The target is a beta-lactamase from Campylobacter, possibly a single domain of it.

Target sequence: MRAVSRGEWANAVQYFTAACYNYNDNEAGSCKELGVIYEYGKGGAGPQRVKKNDALSKQAYAQCCKKSGGLMRECCKKVGK

Starting antibody Fv, numbered sequentially along each chain: VH: QVQLVQSGGGLVKPGGSLRLSCAASGFTVSDAYMSWIRQAPGKGLEWVSDISAYSGTTEYADFVKGRLTISRDNVKNSMYLHMNSLRVEDTAVYYCARFRTDSVVWGQGTLVTVSA VL: EIVMTQSPGTLSLSPGETATLSCRASQMVFSLLIAWYQQRRGQAPRLLIYGGSKRATDTPDRFRGSGSGTDFILTISRLEPEDFAVYYCQYDLTSGFTFGQGTKLEIK

Computed backbone of the complex, before any changes:
Amino acid sequence: MRAVSRGEWANAVQYFTAACYNYNDNEAGSCKELGVIYEYGKGGAGPQRVKKNDALSKQAYAQCCKKSGGLMRECCKKVGK
Amino acid sequence: QVQLVQSGGGLVKPGGSLRLSCAASGFTVSDAYMSWIRQAPGKGLEWVSDISAYSGTTEYADFVKGRLTISRDNVKNSMYLHMNSLRVEDTAVYYCARFRTDSVVWGQGTLVTVSA
Amino acid sequence: EIVMTQSPGTLSLSPGETATLSCRASQMVFSLLIAWYQQRRGQAPRLLIYGGSKRATDTPDRFRGSGSGTDFILTISRLEPEDFAVYYCQYDLTSGFTFGQGTKLEIK
């Protein structure tokens, strides 16, 4: 993802959120990336900073687990599944 | 022209069963995220169940688990809600809907009345 | 579990006025996943606003969605007679959709 490779974390979050909640596919990787970003926070103090947010992280991991049909175990473990 | 046409409602006694039907046209039902949403008389909207595009992963509201089952039939291009062990509190208009990011297509609603 | 709480329950206004309808989430939510629906009596709901602030097809520009975090607002400017209806906010949960309980906008 070009935004991530350039450290554009706020832009990356918008892309991953749209992709994660795309009703037309079962692509779960964007949900995982979104979960990771909010689990740890990214971008330091810069203008592309995304602060850690456990509520949003858990929501993203839950979607990851669901979209993967339970096959992405790293996501499912994050939400006790 | 995308359209959802519902059928199968009616009056049933507590403990009874019904099957609600939602026939789709203008799109393939298995390519879409489909939901059942209900509305008791004079009350708000309440999510019942959904079925995901392609994989067909299902989810159910806690109040309906074990009694209602969502399914789809790609030959008839239809979605169903199989309702068992019905209770008076299940009385509602049931809507089927196709959800997309920027649009929702609703069926016309089907009344289910559960009364002794 | 995420609960969406709408206020007020009923709002009484006249045509031409501006309505402000509130929707509060019980925890932080993705604003991109907030939607607003209009339901006129005897009809199926109609999507008005998606993505927190984007107008759906055929939604008049007097309807505006805003907010972030836990607090979301639907503003309806220059109320028309057809705008007197029930409005629901909605959040897209992994375990299904959560609707607010609705705000009834009625003519004074």

All structures and binding effects described here are computed, not measured.

## Mutant 1: positions 55, 32 and 91

What happens if the starting design takes heavy-chain S55->T with light-chain L32->F and Y91->L?

Prediction: a large loss, so the start remains the reference. There, heavy-chain S55 hydrogen-bonds to target N26, light-chain L32 rests against target T17 and A18, and light-chain Y91 hydrogen-bonds to target Q59. Leucine cannot make that last bond, but the mutant cannot be placed reliably on the target, and no single mutation can be blamed.

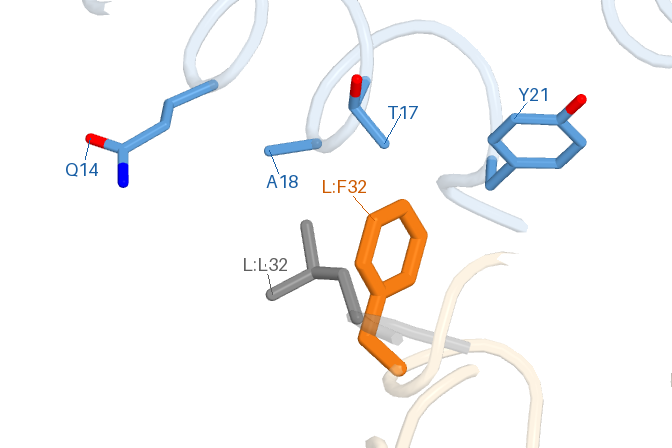
Light-chain L32->F near target Q14, T17, A18 and Y21, with the old side chain gray, the new one orange and target residues blue. Throughout, dashed lines are the polar contacts of just the one model drawn; only those that persist from model to model count as bonds in the text.

## Mutant 2: positions 30 and 94

How do light-chain F30->W and T94->P fare together?

Prediction: they rank far worse and are dropped. F30, in CDR-L1, fills a largely hydrophobic patch of target T17, Y21, L34, Y38 and L56. T94, in CDR-L3, hydrogen-bonds to target Q63 and, through its backbone, to K66. Tryptophan adds bulk and proline removes hydrogen-bond donors. Either could matter, but the mutant's binding geometry is too uncertain to tell.

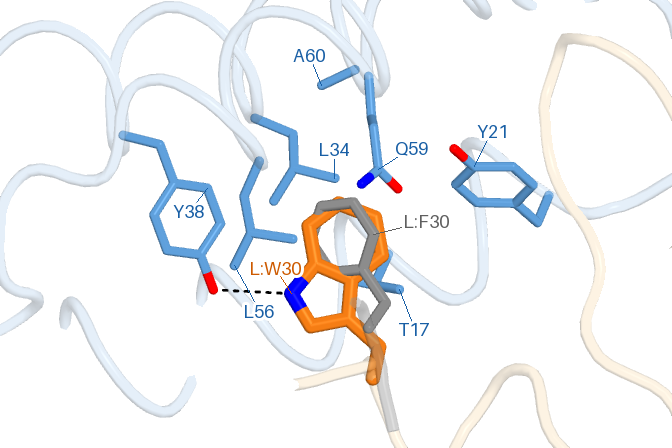
Light-chain F30->W among target T17, Y21, L34, Y38 and L56.

## Mutant 3: positions 33 and 55

What about heavy-chain Y33->N with S55->R?

Prediction: the pair is superior by the score and becomes the reference. R55, in CDR-H2, gives up serine's hydrogen bond to target N26, lying against that residue and bonding to the backbone of target K67. N33, in CDR-H1, only grazes target Y23 and lacks tyrosine's bond to K66. Heavy-chain D50, A53 and F99 also lose contacts, while light-chain M28 gains target L56. Arginine's reach may outweigh the losses, though neither mutation is tested alone.

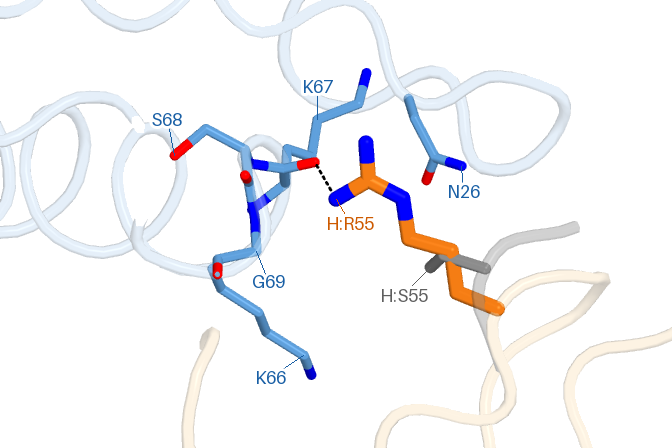
Heavy-chain S55->R near target N26, K66 and K67.

## Mutant 4: position 92

What does reversing a charge with light-chain D92->R do?

Prediction: it stabilizes the complex, and R92 joins the reference. Aspartate sits against target Y23 and hydrogen-bonds to it, whereas arginine makes only glancing contact. These contacts do not explain the gain.

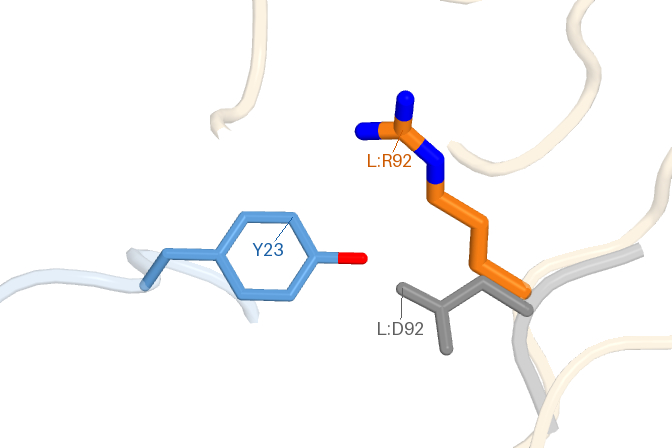
Light-chain D92->R beside target Y23.

## Mutant 5: position 30

How does light-chain F30->W do on its own?

Prediction: it ranks worse, and F30 stays. Tryptophan keeps phenylalanine's partners and extends to target Q59 and A60, while heavy-chain T101 and light-chain F97 gain contact with target Y23. Touching more does not mean fitting better: the larger ring may sit less comfortably between the target's helices.

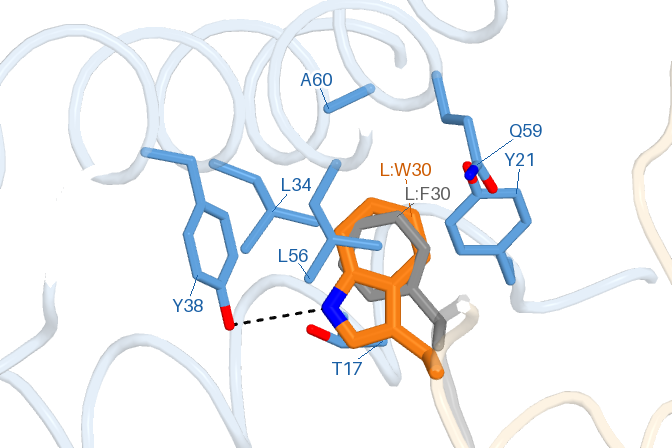
Light-chain F30->W with target Y21, L34, Y38, L56, Q59 and A60.

## Mutant 6: position 59

What follows from heavy-chain E59->P in CDR-H2?

Prediction: a loss, leaving the reference unchanged. Both residues only brush target K66, and light-chain F97 gains contact with target Y23, so direct contacts offer little explanation. Proline removes a negative charge near a lysine and restricts the backbone, either of which could be costly.

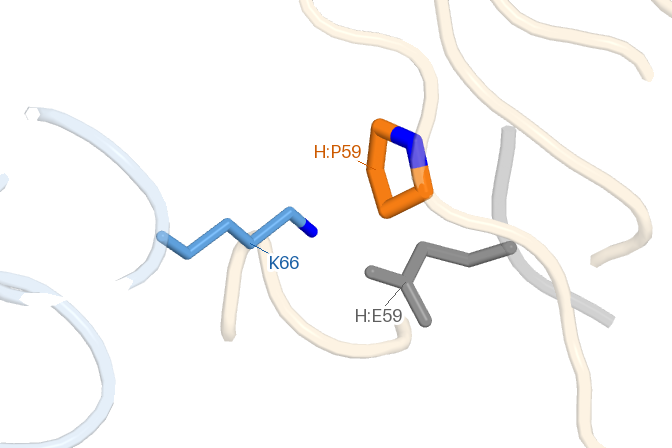
Heavy-chain E59->P beside target K66.

## Mutant 7: positions 30 and 33

Where do light-chain F30->E and L33->Y lead?

Prediction: the mutant is far inferior by the score and is set aside. It adopts a different pose. E30 leaves the hydrophobic patch for a salt bridge with target K81, and Y33 meets target C65, G69 and G70, whereas leucine lay against Y21. Burying a carboxylate in that patch would be expensive, which may drive the move, although the tyrosine could contribute.

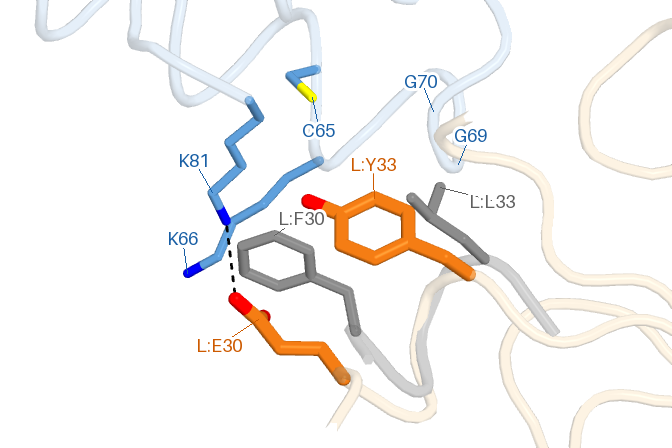
Light-chain F30->E and L33->Y near target C65, G69, G70 and K81, with the reference overlaid on the mutant's pose.

## Mutant 8: positions 54, 100 and 94

What comes of heavy-chain Y54->R and R100->E with light-chain T94->N?

Prediction: a large gain, and all three enter the reference. N94 keeps threonine's hydrogen bonds to target Q63 and K66 and adds one to the backbone of A62, a job well suited to an amide. R54 and E100 only skim target Y23 and N24, and their predecessors did little at the interface. Elsewhere, heavy-chain E59 forms a salt bridge with target K66, and light-chain R92 settles against target Y21 and bonds to its backbone. The polar network looks better connected, but the credit cannot be divided.

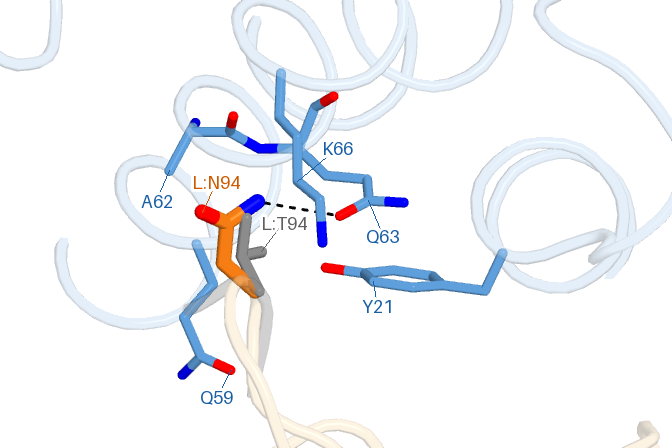
Light-chain T94->N near target A62, Q63 and K66.

## Mutant 9: positions 33 and 92

What if heavy-chain N33->I accompanies light-chain R92->D?

Prediction: the pair strongly destabilizes the complex and is not kept. In the reference, N33 contacts target Y23, while R92 lies along target Y21 and Y23 and hydrogen-bonds to both. Aspartate is probably too short to span them, consistent with the earlier preference for arginine. However, no dependable pose emerges, and isoleucine may share the blame.

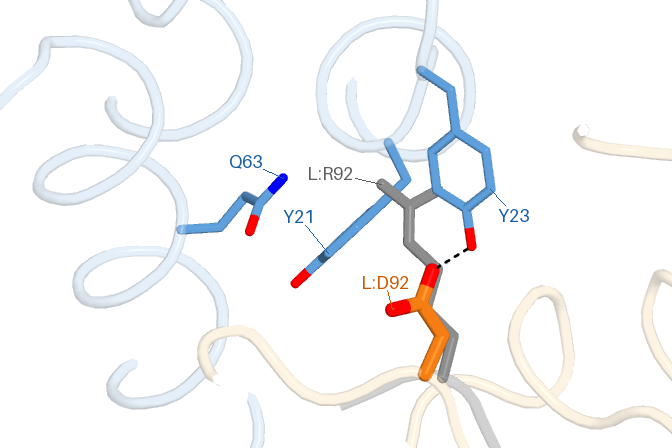
Light-chain R92->D near target Y21, Y23 and Q63.

## Mutant 10: positions 29, 91 and 94

How does the light chain respond to V29->W, Y91->E and N94->H?

Prediction: this mutant ranks far worse, so the reference stands. V29 lies at the fringe of target L56 and Q59, Y91 bonds to Q59, and N94 ties into target A62, Q63 and K66. Added bulk, a new charge or altered hydrogen-bond geometry could each interfere, but the mutant's placement is too doubtful to distinguish them.

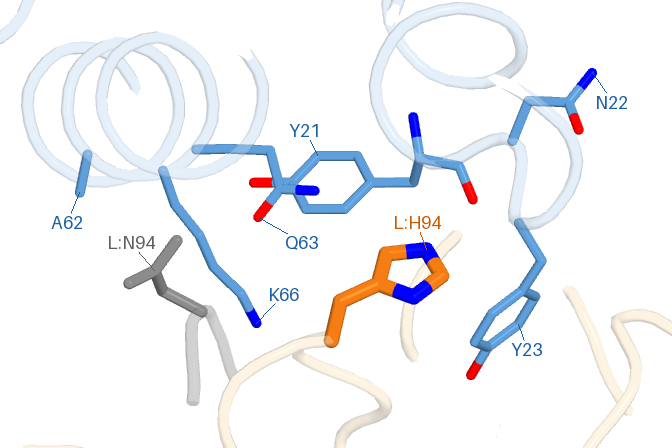
Light-chain N94->H near target A62, Q63 and K66, with the mutant overlaid on the reference pose.

## Mutant 11: positions 100, 91 and 94

What is the effect of heavy-chain E100->Y with light-chain Y91->N and N94->T?

Prediction: a large loss, and none is carried forward. Y100 gains firmer contact with target N24, but N91 loses tyrosine's hold on target Q59, perhaps because it is too short. T94 lacks the bond to the backbone of target A62. The salt bridge to target K66 passes from heavy-chain E59 to D50. The lost light-chain bonds are plausible causes, though neither is isolated.

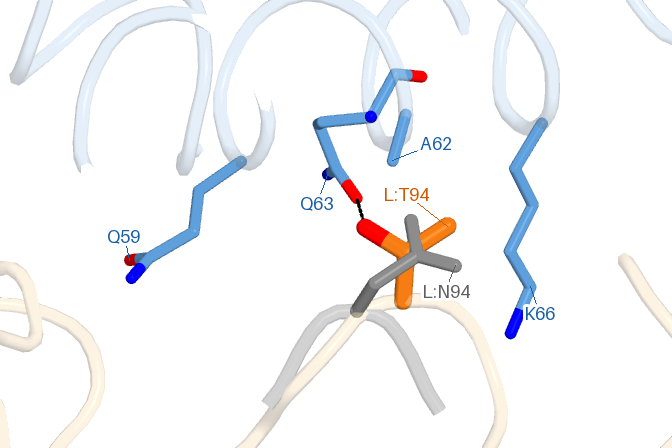
Light-chain N94->T near target Q59, A62, Q63 and K66.

## Mutant 12: position 94

What does light-chain N94->P do alone?

Prediction: it greatly destabilizes the complex, and N94 stays. Proline still touches target Q63 and keeps the backbone bond to K66, but it cannot replace asparagine's bonds to A62 and Q63. The heavy-chain E59 salt bridge and the bond from light-chain R92 to target Y21 also vanish. Polar bonding at position 94 therefore seems to support its neighbors, though proline's rigidity may matter too.

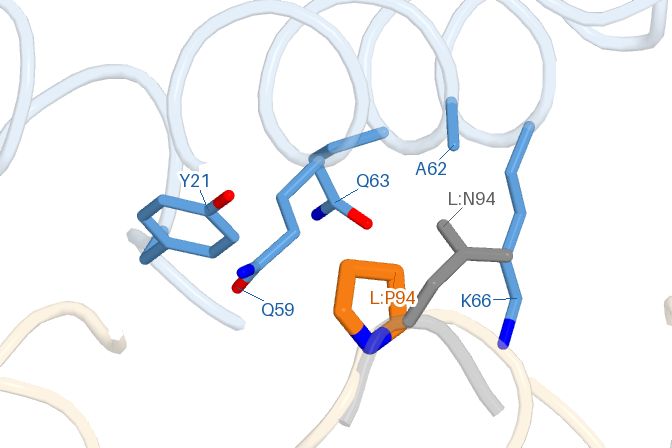
Light-chain N94->P near target Y21, A62, Q63 and K66.

## Mutant 13: positions 33, 30 and 97

How does heavy-chain N33->D combine with light-chain F30->M and F97->W?

Prediction: the combination is far inferior by the score and is discarded. D33 keeps contact with target Y23, and W97 meets it more fully than phenylalanine did. M30 retains target Y21, L34 and L56 and reaches A60, but loses T17 and Y38, while light-chain M28 and L32 shift their contacts. Flexible methionine may fill the patch less well than a flat ring, although the other mutations cloud that inference.

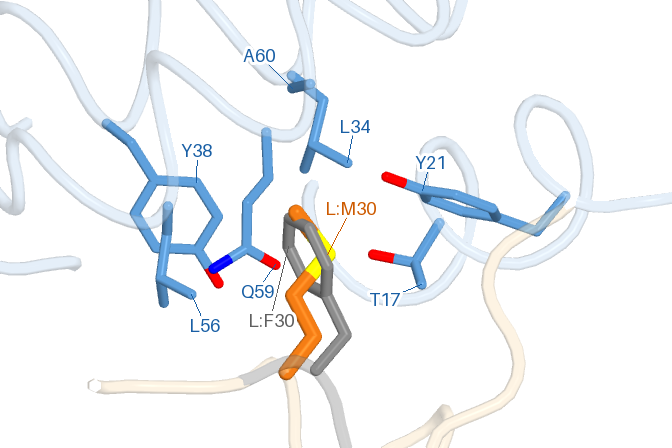
Light-chain F30->M among target T17, Y21, L34, Y38, L56 and A60.

## Mutant 14: positions 30 and 33

What about light-chain F30->H with L33->P?

Prediction: a large loss, with no change to the reference. H30 hydrogen-bonds to target Y21 and keeps most of phenylalanine's partners, but loses T17. P33 still meets Y21, while light-chain R92 loses its bond to that residue's backbone. New heavy-chain hydrogen bonds do not appear to compensate. Histidine may be too polar for the patch, or proline may distort CDR-L1.

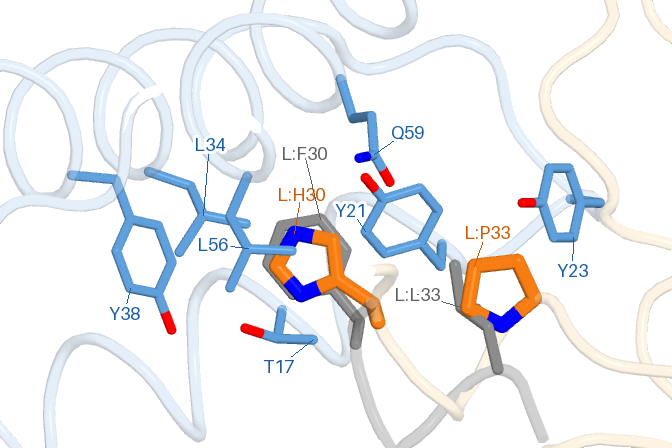
Light-chain F30->H and L33->P near target T17, Y21, L34, Y38 and L56.

## Mutant 15: position 33

What happens when heavy-chain N33->Y restores the starting residue?

Prediction: it ranks better and becomes the reference. Both side chains contact target Y23, but tyrosine offers a broad aromatic face. Heavy-chain F99 also returns to Y23, R55 regains its bond to the backbone of target K67, and E59 draws against target K66. This suggests that the gain in mutant 3 came from R55, although the surrounding sequence has since changed.

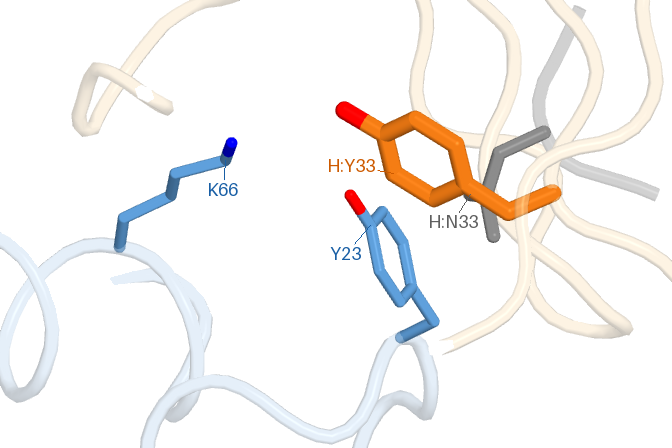
Heavy-chain N33->Y near target Y23 and K66.

## What the target wants

Mutant 15 is the best design overall, ranking far better than the start with a confidently predicted interface. It carries heavy-chain Y54->R, S55->R and R100->E and light-chain D92->R and T94->N.

Final sequence: VH: QVQLVQSGGGLVKPGGSLRLSCAASGFTVSDAYMSWIRQAPGKGLEWVSDISARRGTTEYADFVKGRLTISRDNVKNSMYLHMNSLRVEDTAVYYCARFETDSVVWGQGTLVTVSA VL: EIVMTQSPGTLSLSPGETATLSCRASQMVFSLLIAWYQQRRGQAPRLLIYGGSKRATDTPDRFRGSGSGTDFILTISRLEPEDFAVYYCQYRLNSGFTFGQGTKLEIK

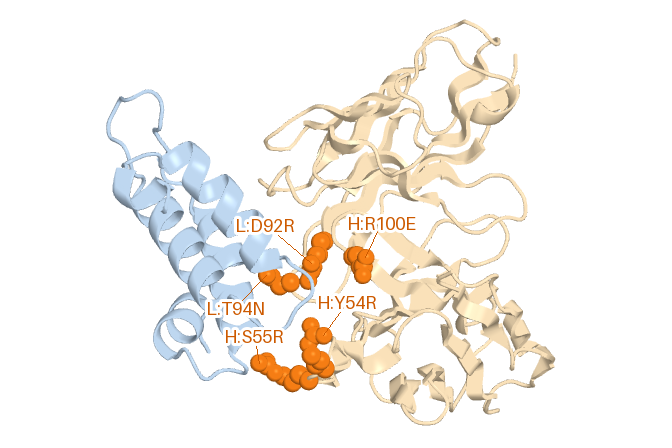
The final complex, with the target pale blue, the binder pale orange and side chains that differ from the start as orange spheres.

The predictions favor phenylalanine at light-chain 30, filling the patch around target Y21, L34, Y38 and L56, with light-chain L32 and L33 covering target T17, A18 and Y21. They also favor aromatic rings around target Y23, supplied by heavy-chain Y33 and F99 and light-chain F97.

The polar contacts call for reach and hydrogen-bonding groups. Light-chain Y91 bonds to target Q59, and light-chain R92 spans target Y21 and Y23. Light-chain N94 lies against target A62 and Q63, bonding in the final model to Y21, Q59 and K66. Heavy-chain E59 pairs its charge with target K66, and heavy-chain R55 reaches the backbone of target K67. Heavy-chain R54 and E100 have no established role of their own.

The clearest things to avoid, by prediction, are proline at light-chain 94 or heavy-chain 59, tryptophan at light-chain 30 and aspartate at light-chain 92. Other replacements of light-chain F30, and all those of light-chain Y91, also rank poorly, but only in combination with further mutations.